The binder covered a mixed surface of helices, loops and strands on a GrpB family protein from unclassified Nitrospirota, where aromatic and aliphatic side chains lay among charged ones. All structures and binding changes described here came from computation, not from laboratory measurement.

Target sequence: MSRDKDLDSEEIELISHKEEWSQKFTNEKELLLNVFNGYFNQIEHIGSTSVPGLDAKPIIDIAVLINDIKDVPEIIEPLSKLEYLYKGEYDLPGRHFFVKGNPRQFHLHIVDGNTEYWKQWITFREILRGNKNIRIKYQELKKNLAMRYLSDRENYTKGKSDFINTVLKENNEKSTSGL

Starting design, a 76-residue minibinder: MEKVTIEEGLEEALDLARKSDNLYRESLGADEIYAAMYYAQAMEYLDDPSRFLSPEDHAEFKRRYAAARRADYARQ

In silico complex, binder last:
């Protein structure tokens, strides 16, 4: 069952969707509004916990569309008072990444409108919210790849990447065709 | 016609694959889109190497890429 004391530090289990995740986001957003007042356009719940019916690790992803990315340095200290640790861009240029909690409870992503990140996060969320079959396939794929390719990380990564890219490509083709 | 050296191709492909690994490790949903994008970009070197590399480099590139990735996974 559980693998003892190591489970919570390196591998947080997927659990069934919890309706309280939406309220947990709303409560945290209220705290964040005090920090971002005057700096932001939108704050959204993204990632797997924002999708009813999708198993997820219980870590809430929050995206902030900031008006001017140059203001991020001014909010690092106020965010640290809410216990957010700044992680830099963390391999995603133009995204400022923060983490909160031990064990991890929140991921915060600050971007502006000059990158595609905001649009793609919202698009993927809406695809998963609106298509039960894609949602179920994504969840089953993650579980099956972990079981099938336990010692073959390259095939595990390929399987996830192929699925995600296919879903996004098909969505773009529908939008381009106007269907 | 701007081909790259085998060293330049390895540097770029491995950098992309390693960024994908980092994003998958930290992201629990939000960054998976971009992890998948980086991975697909790395795979272009393996799936269609003629776009990037001279023909005489293809086999060695693939062998060296695979060895580097095995080493990456051994450290995880």
């Amino acid at each position: 069952m559980s693998r003892d004391k190591d489970l919570d530090s390196e591998e947080i289990e997927l659990i069934s969707h919890k309706e309280e995740w939406s309220q947990k986001f709303t409560n945290e957003k209220e705290l964040l509004l005090n920090v971002f007042n005057g700096y932001f356009n939108q704050i959204e719940h993204i990632g797997s916990t924002s999708v009813p019916g999708l198993d997820a690790k219980p870590i809430i992803d929050i995206a902030v569309l900031i008006n001017d990315i140059k203001d991020v340095p001014e909010i690092i200290e106020p965010l640290s008072k809410l216990e957010y640790l700044y992680k830099g861009e963390y391999d995603l240029p133009g995204r400022h990444f923060f983490v909160k909690g031990n064990p991890r409870q929140f991921h915060l992503h600050i971007v502006d409108g000059n990158t595609e990140y905001w649009k793609q996060w919202i698009t993927f969320r809406e695809i998963l919210r609106g298509n039960k079959n894609i949602r179920i396939k994504y969840q089953e794929l993650k579980k099956n790849l972990a079981m099938r390719y336990l010692s073959d990380r390259e095939n595990y990564t390929k399987g996830k990447s192929d699925f995600i890219n296919t879903v996004l490509k098909e969505n773009n083709e529908k939008s381009t065709s106007g269907l | 016609m701007e081909k790259v050296t085998i060293e330049e191709g390895l540097e770029e492909a491995l950098d992309l694959a390693r960024k994908s690994d980092n994003l998958y490790r930290e992201s629990l949903g939000a960054d998976e889109i971009y992890a998948a994008m980086y991975y697909a970009q790395a795979m272009e070197y393996l799936d269609d190497p003629s776009r990037f590399l001279s023909p005489e480099d293809h086999a060695e590139f693939k062998r060296r890429y695979a060895a580097a990735r095995r080493a990456d996974y051994a450290r995880q």

The binder met the target mainly through its first two helices and the loop joining them. Each candidate was made from the best design so far and compared with it. Every changed residue belonged to the binder.

The first candidate, with arginine in place of Glu32 and histidine in place of Arg69, was predicted to bind far more weakly than the starting design. Glu32 had hydrogen-bonded to the target's Tyr138, and Arg69 had formed a salt bridge with its Glu154. With one charge reversed and the other largely removed, no reliable complex emerged, and neither change could be blamed alone.

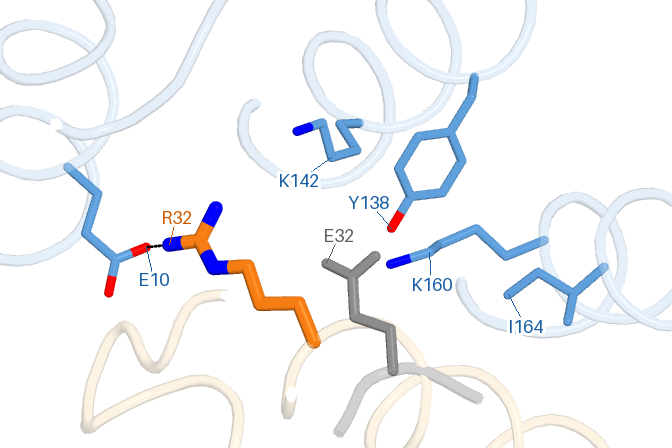
Arginine (orange) in place of Glu32 (gray), with the target's Tyr138, Lys142, Lys160 and Ile164 in blue. Each close-up shows one of several predicted models, with close polar atoms joined by dashes; the text follows the consensus of the predictions, so the two can differ.

Carrying methionine in place of Tyr24 and glutamine in place of Tyr34, the binder was expected to attach more firmly. Met24 still rested against the target's Lys160 but gave up the tyrosine's hydrogen bonds to Ser161. Gln34 stayed against the target's Leu92 and Tyr117, and traded a hydrogen bond to the Glu116 backbone for bonds to Gln120 and Trp121. An amide can both donate and accept hydrogen bonds, which may have suited those partners. Both changes were carried forward, their separate shares unknown.

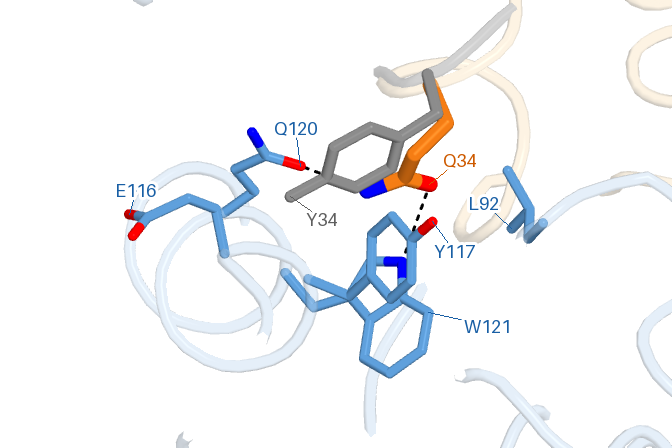
Glutamine in place of Tyr34, among the target's Leu92, Glu116, Tyr117, Gln120 and Trp121.

When tyrosine was introduced in place of Asp21, in the first helix, the modelled complex was weaker. The aspartate had only grazed the target's Thr157, whereas the ring lay against Arg153. Meanwhile, binder Asn22 stopped packing against the target's Tyr90, so the bulkier residue may have disturbed its neighbours.

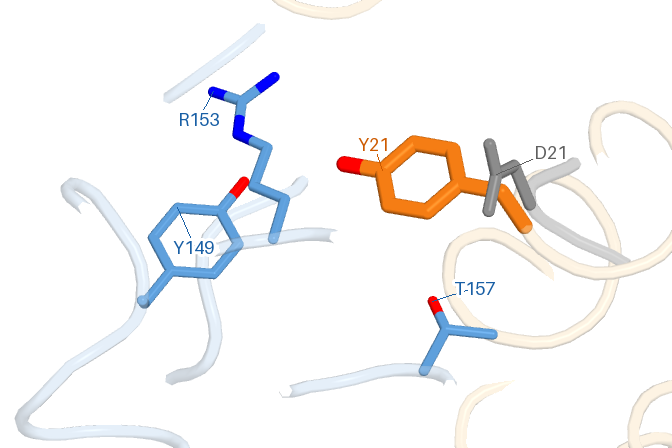
Tyrosine in place of Asp21, near the target's Tyr149, Arg153 and Thr157.

Phenylalanine in place of Leu28, together with lysine in place of Glu32, shifted predicted binding unfavorably. The binder took a different pose, in which Phe28 had no stable partner to replace the leucine's contact with the target's Lys57. Glu32 had engaged the target's Tyr138, Ile164 and Lys160, the last through a salt bridge, while Lys32 ended up near the like charge of Lys87. Charge reversal was a plausible cause, though not an isolated one.

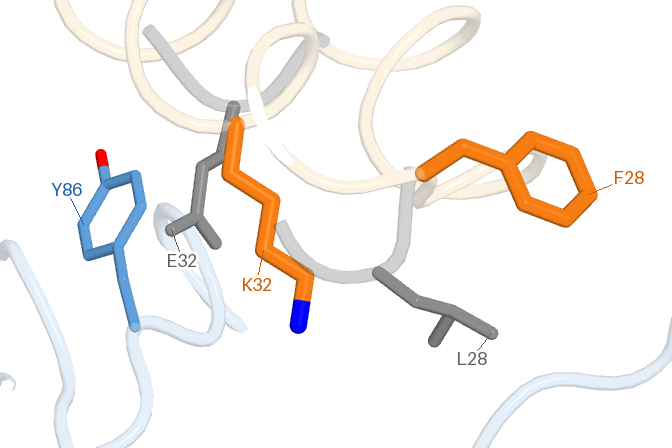
Phenylalanine in place of Leu28 and lysine in place of Glu32, with the old binder laid onto the new pose and the target's Tyr86 drawn.

The computed interaction suffered greatly with histidine in place of Ala30. This loop alanine had nestled among the target's Ile46, Asp61, His109 and Trp121, with its backbone hydrogen-bonded to the tryptophan. The variant had no dependable pose, probably because a space that fitted a methyl group could not hold a ring.

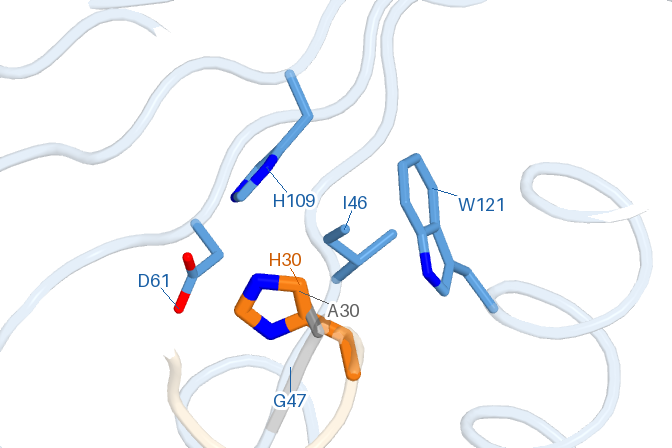
Histidine in place of Ala30, among the target's Ile46, Asp61, His109 and Trp121.

The candidate with methionine in place of Ala40 was predicted to show much weaker binding. The alanine, in the second helix, had merely brushed the target's Asn165, yet the variant could not be placed with confidence. So faint a contact did not explain the loss.

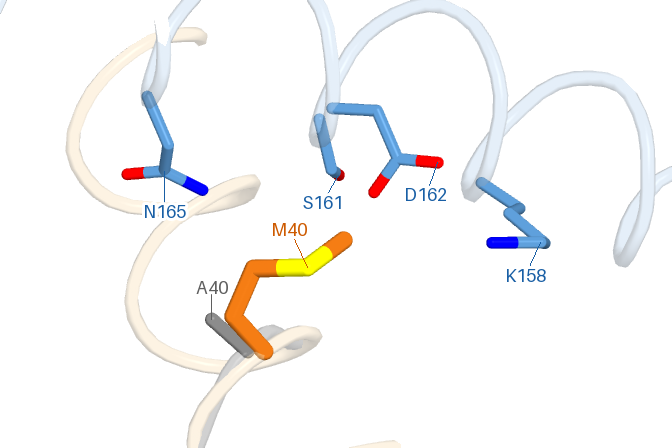
Methionine in place of Ala40, laid onto the earlier design's pose near the target's Lys158, Ser161, Asp162 and Asn165.

With tryptophan in place of Tyr38, the binder was expected to hold on far less firmly. The tyrosine, also in the second helix, had hydrogen-bonded to the backbone of the target's Asp91 and leaned on Leu92. No convincing complex was found. Tryptophan is larger and lacks the hydroxyl, so it may have been unable to reproduce that bond.

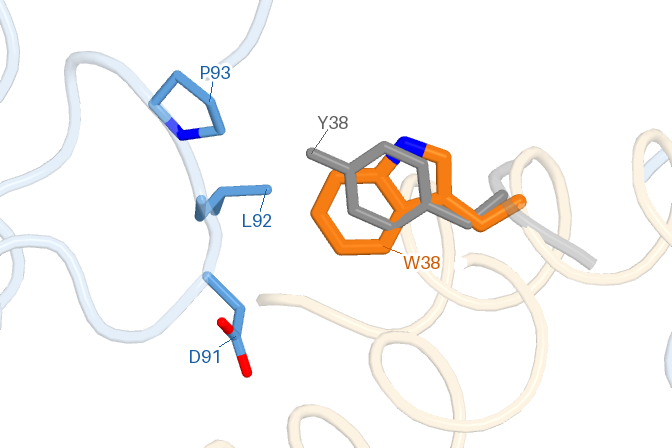
Tryptophan in place of Tyr38, beside the target's Asp91, Leu92 and Pro93.

When tryptophan went in place of Asp31 and threonine in place of Met37, the predicted complex was far weaker. Asp31 had formed a salt bridge with the target's Arg95, and Met37 had rested on its Gln120. The variant found no settled pose. Lost charge, added bulk and a β-branched residue in the second helix could each have contributed.

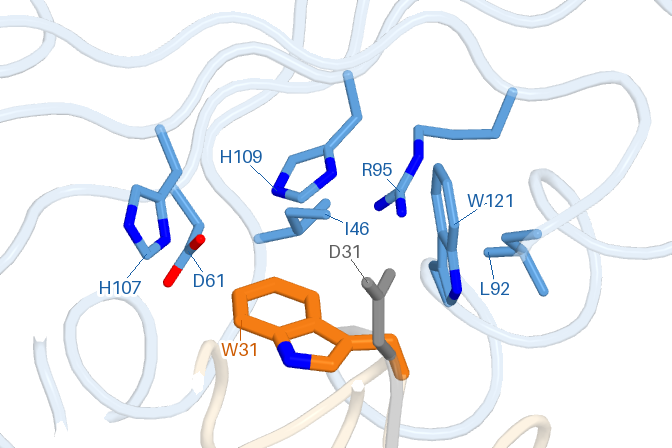
Tryptophan in place of Asp31, surrounded by the target's Leu92, Arg95, His107, His109 and Trp121.

Glycine in place of Asn22 moved modelled binding sharply for the worse. The asparagine had hydrogen-bonded to the target's Tyr90 and Asp91, and without it the binder's position was uncertain. Glycine has no side chain to make such bonds and also tends to loosen helices, and either effect might have mattered.

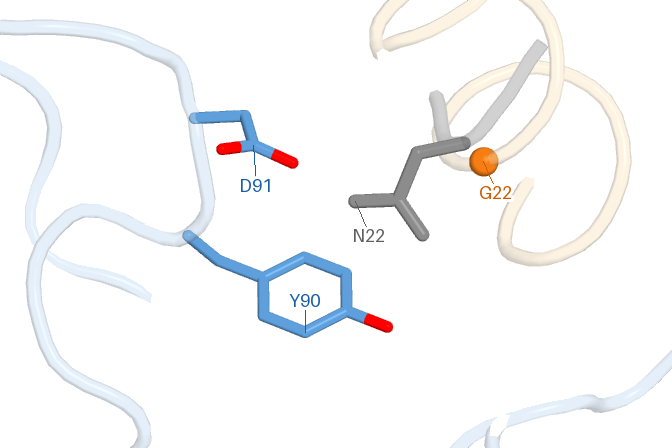
Glycine in place of Asn22, next to the target's Tyr90 and Asp91.

The predicted interaction benefited from aspartate in place of Leu28 and glutamate in place of Ala40. The leucine had simply touched the target's Lys57. Asp28 lay against the target's Ser48, Ala56 and Lys57, hydrogen-bonded to Ser48 and the Lys57 backbone, and formed a salt bridge with Lys142. Glu40, like the alanine, hardly reached the target's Asn165. The contacts pointed to Asp28, a carboxylate among hydrogen-bond donors, without proving it responsible. Both changes were kept, and since glutamate is also long, size alone seemed not to explain the earlier result with Met40.

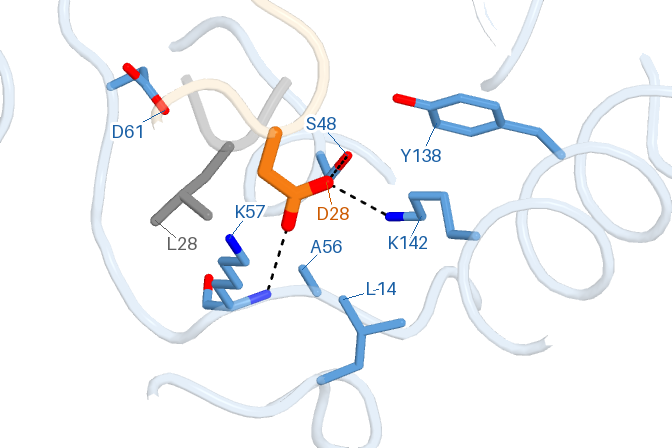
Aspartate in place of Leu28, near the target's Ser48, Ala56, Lys57 and Lys142.

The candidate with alanine in place of Glu2 was predicted to bind about as well as the best design so far. Neither residue, near the start of the chain, made lasting contact with the target, which probably accounted for the indifference. The change was not retained.

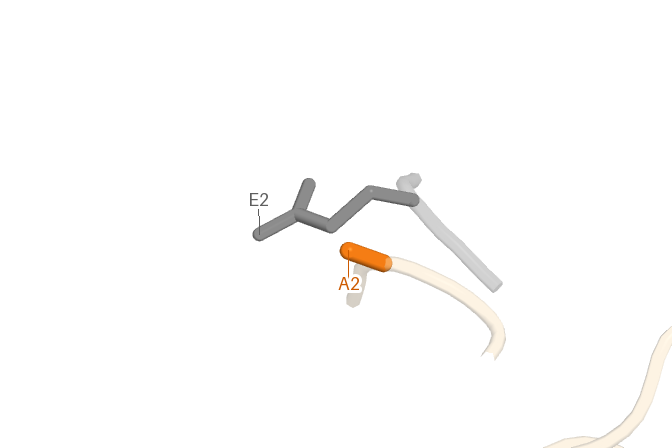
Alanine in place of Glu2, with the old binder laid onto the new pose and no target residue close enough to draw.

Carrying glutamine in place of Ala35, the binder was expected to attach with about equal firmness. The alanine had scarcely met the target's Ser161, while the glutamine hydrogen-bonded to it. Other contacts came and went, with binder Asp21 losing its bond to the target's Thr157 and binder Asp31 taking over from Ala30 in bonding to its Trp121. Gains and losses apparently cancelled, and Ala35 stayed.

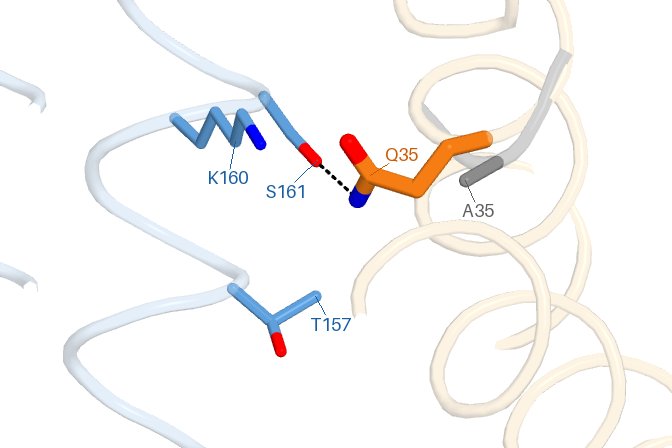
Glutamine in place of Ala35, beside the target's Thr157, Lys160 and Ser161.

When glutamine was put in place of Asp28, the computed complex was weaker. The binder's backbone still bonded to the target's Ser48, and the glutamine reached the backbones of Lys57 and Ile59. However, the side-chain bond to Ser48 and the salt bridge with Lys142 were gone. This single change suggested that the site preferred a short, charged group to a longer, neutral one.

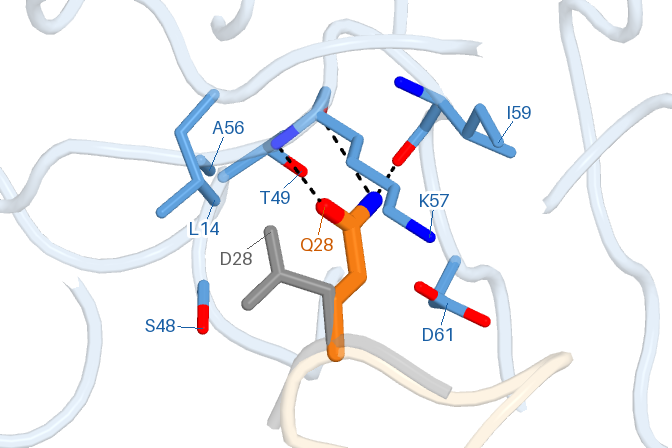
Glutamine in place of Asp28, near the target's Ser48, Ala56, Lys57 and Ile59.

Valine in place of Ala36, combined with tryptophan in place of Tyr38, shifted predicted binding unfavorably. Val36 still sat on the target's Ser161 and Ile164 but lost the backbone hydrogen bond to Asn165. Trp38 lay against the target's Leu92 and Pro93 without bonding to Asp91, and binder residues Ala30, Ile33 and Gln34 all lost contacts with the target's Trp121. Tryptophan could evidently be accommodated in this background, although the two changes together seemed to unsettle the second helix.

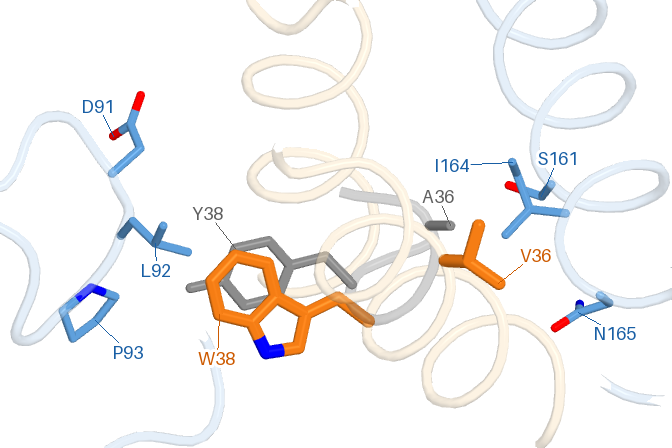
Valine in place of Ala36 and tryptophan in place of Tyr38, with the target's Asp91, Leu92, Pro93, Ser161, Ile164 and Asn165.

The modelled interaction suffered badly with isoleucine in place of Glu32. The glutamate had hydrogen-bonded to the target's Tyr138, paired with Lys160 and rested on Ile164. Isoleucine could offer neither polar interaction, and no trustworthy pose resulted. Made alone, this change implicated the acid itself, in agreement with the arginine and lysine candidates.

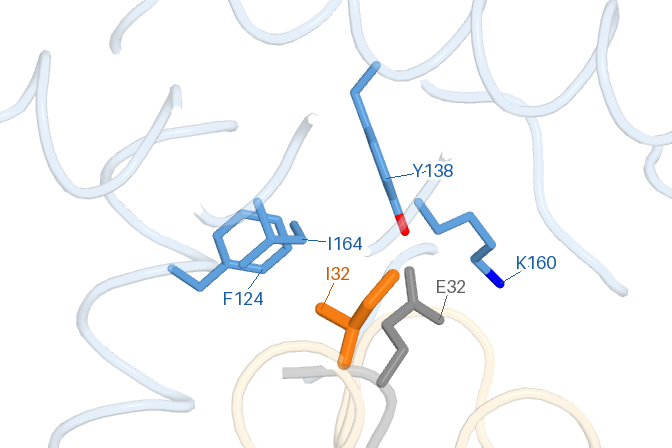
Isoleucine in place of Glu32, among the target's Phe124, Tyr138, Lys160 and Ile164.

The candidate with isoleucine in place of Leu23 and proline in place of Asp31 was predicted to bind more weakly. Ile23 kept the leucine's contacts with the target's Asp91 and Leu92. Pro31 met the target's His109 and Trp121, but the aspartate's contact with Leu92 and salt bridge with Arg95 disappeared. That lost charge pair was the likelier cause, though it was never tested alone.

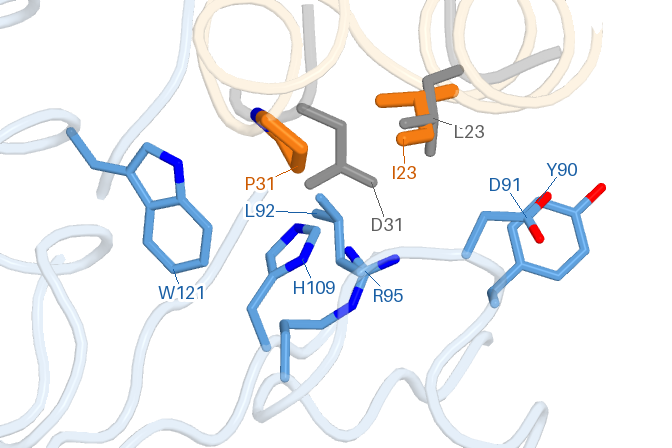
Isoleucine in place of Leu23 and proline in place of Asp31, near the target's Asp91, Leu92, Arg95, His109 and Trp121.

With phenylalanine in place of Glu26, the binder was expected to attach far more firmly. The glutamate, in the first helix, had touched the target's Tyr90 and formed a salt bridge with Arg104. The ring settled among the target's Leu7, Tyr90, Phe97, Arg104 and His107, and binder Leu23 now also reached that tyrosine. Filling this largely aromatic pocket was apparently worth much more than the salt bridge, and the change was carried forward.

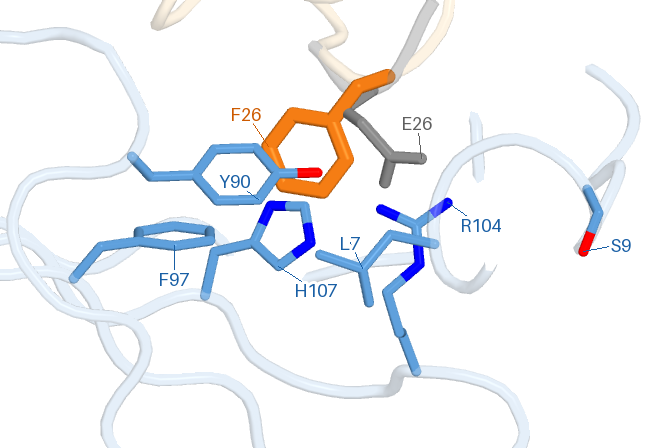
Phenylalanine in place of Glu26, among the target's Leu7, Tyr90, Phe97, Arg104 and His107.

When tyrosine was restored in place of Gln34, the predicted complex was far weaker. The ring again lay against the target's Leu92, Tyr117 and Gln120 and bonded to the Glu116 backbone, but the glutamine's hydrogen bonds to Gln120 and Trp121 were lost. Binder Arg25 also lost its salt bridge with the target's Glu11. This reversal showed that Gln34 mattered in its own right, at least in this background, probably through those hydrogen bonds.

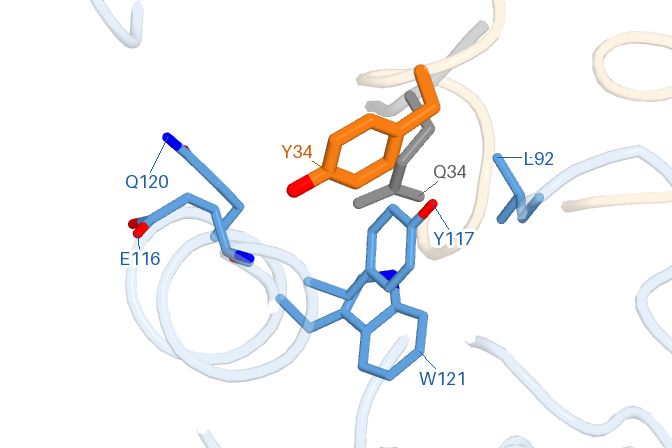
Tyrosine in place of Gln34, among the target's Leu92, Glu116, Tyr117, Gln120 and Trp121.

The best design overall therefore carried Met24, Phe26, Asp28, Gln34 and Glu40. It was predicted to bind far better than the starting design, with a confidently modelled interface in which Glu40 now formed a salt bridge with the target's Lys169.

Final design: MEKVTIEEGLEEALDLARKSDNLMRFSDGADEIQAAMYYEQAMEYLDDPSRFLSPEDHAEFKRRYAAARRADYARQ

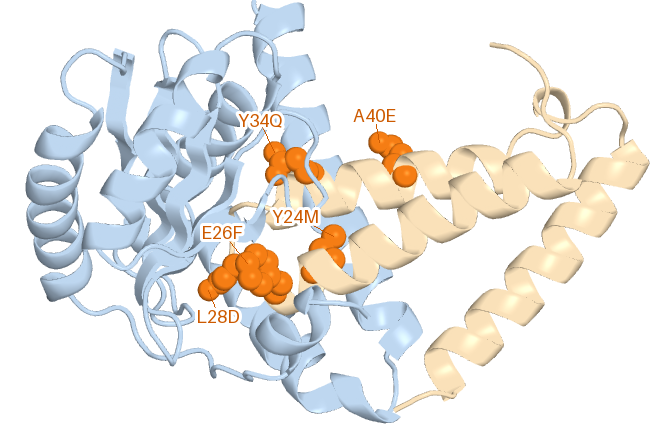
The whole final complex, with the target in pale blue, the binder in pale orange and the side chains that differ from the start as orange spheres.

The predictions favored a binder whose interface centred on the end of its first helix, the following loop and the start of its second helix. Position 26 did best with an aromatic ring in the pocket around the target's Tyr90 and Phe97, and position 34 with an amide facing the target's Gln120 and Trp121. Position 30 appeared to need a small side chain. Acids were preferred at 28, beside the target's Ser48 and Lys142, at 32, beside its Tyr138 and Lys160, and less certainly at 31, opposite its Arg95. Asn22 and Tyr38 were worth keeping, while the individual value of Met24 and Glu40 remained unresolved.

The predictions argued against removing or reversing those negative charges, against glycine at 22 and methionine at 40, and against tyrosine at 21 or 34, histidine at 30 and tryptophan at 38. On this surface, an added ring raised predicted binding only where a pocket was ready to receive it.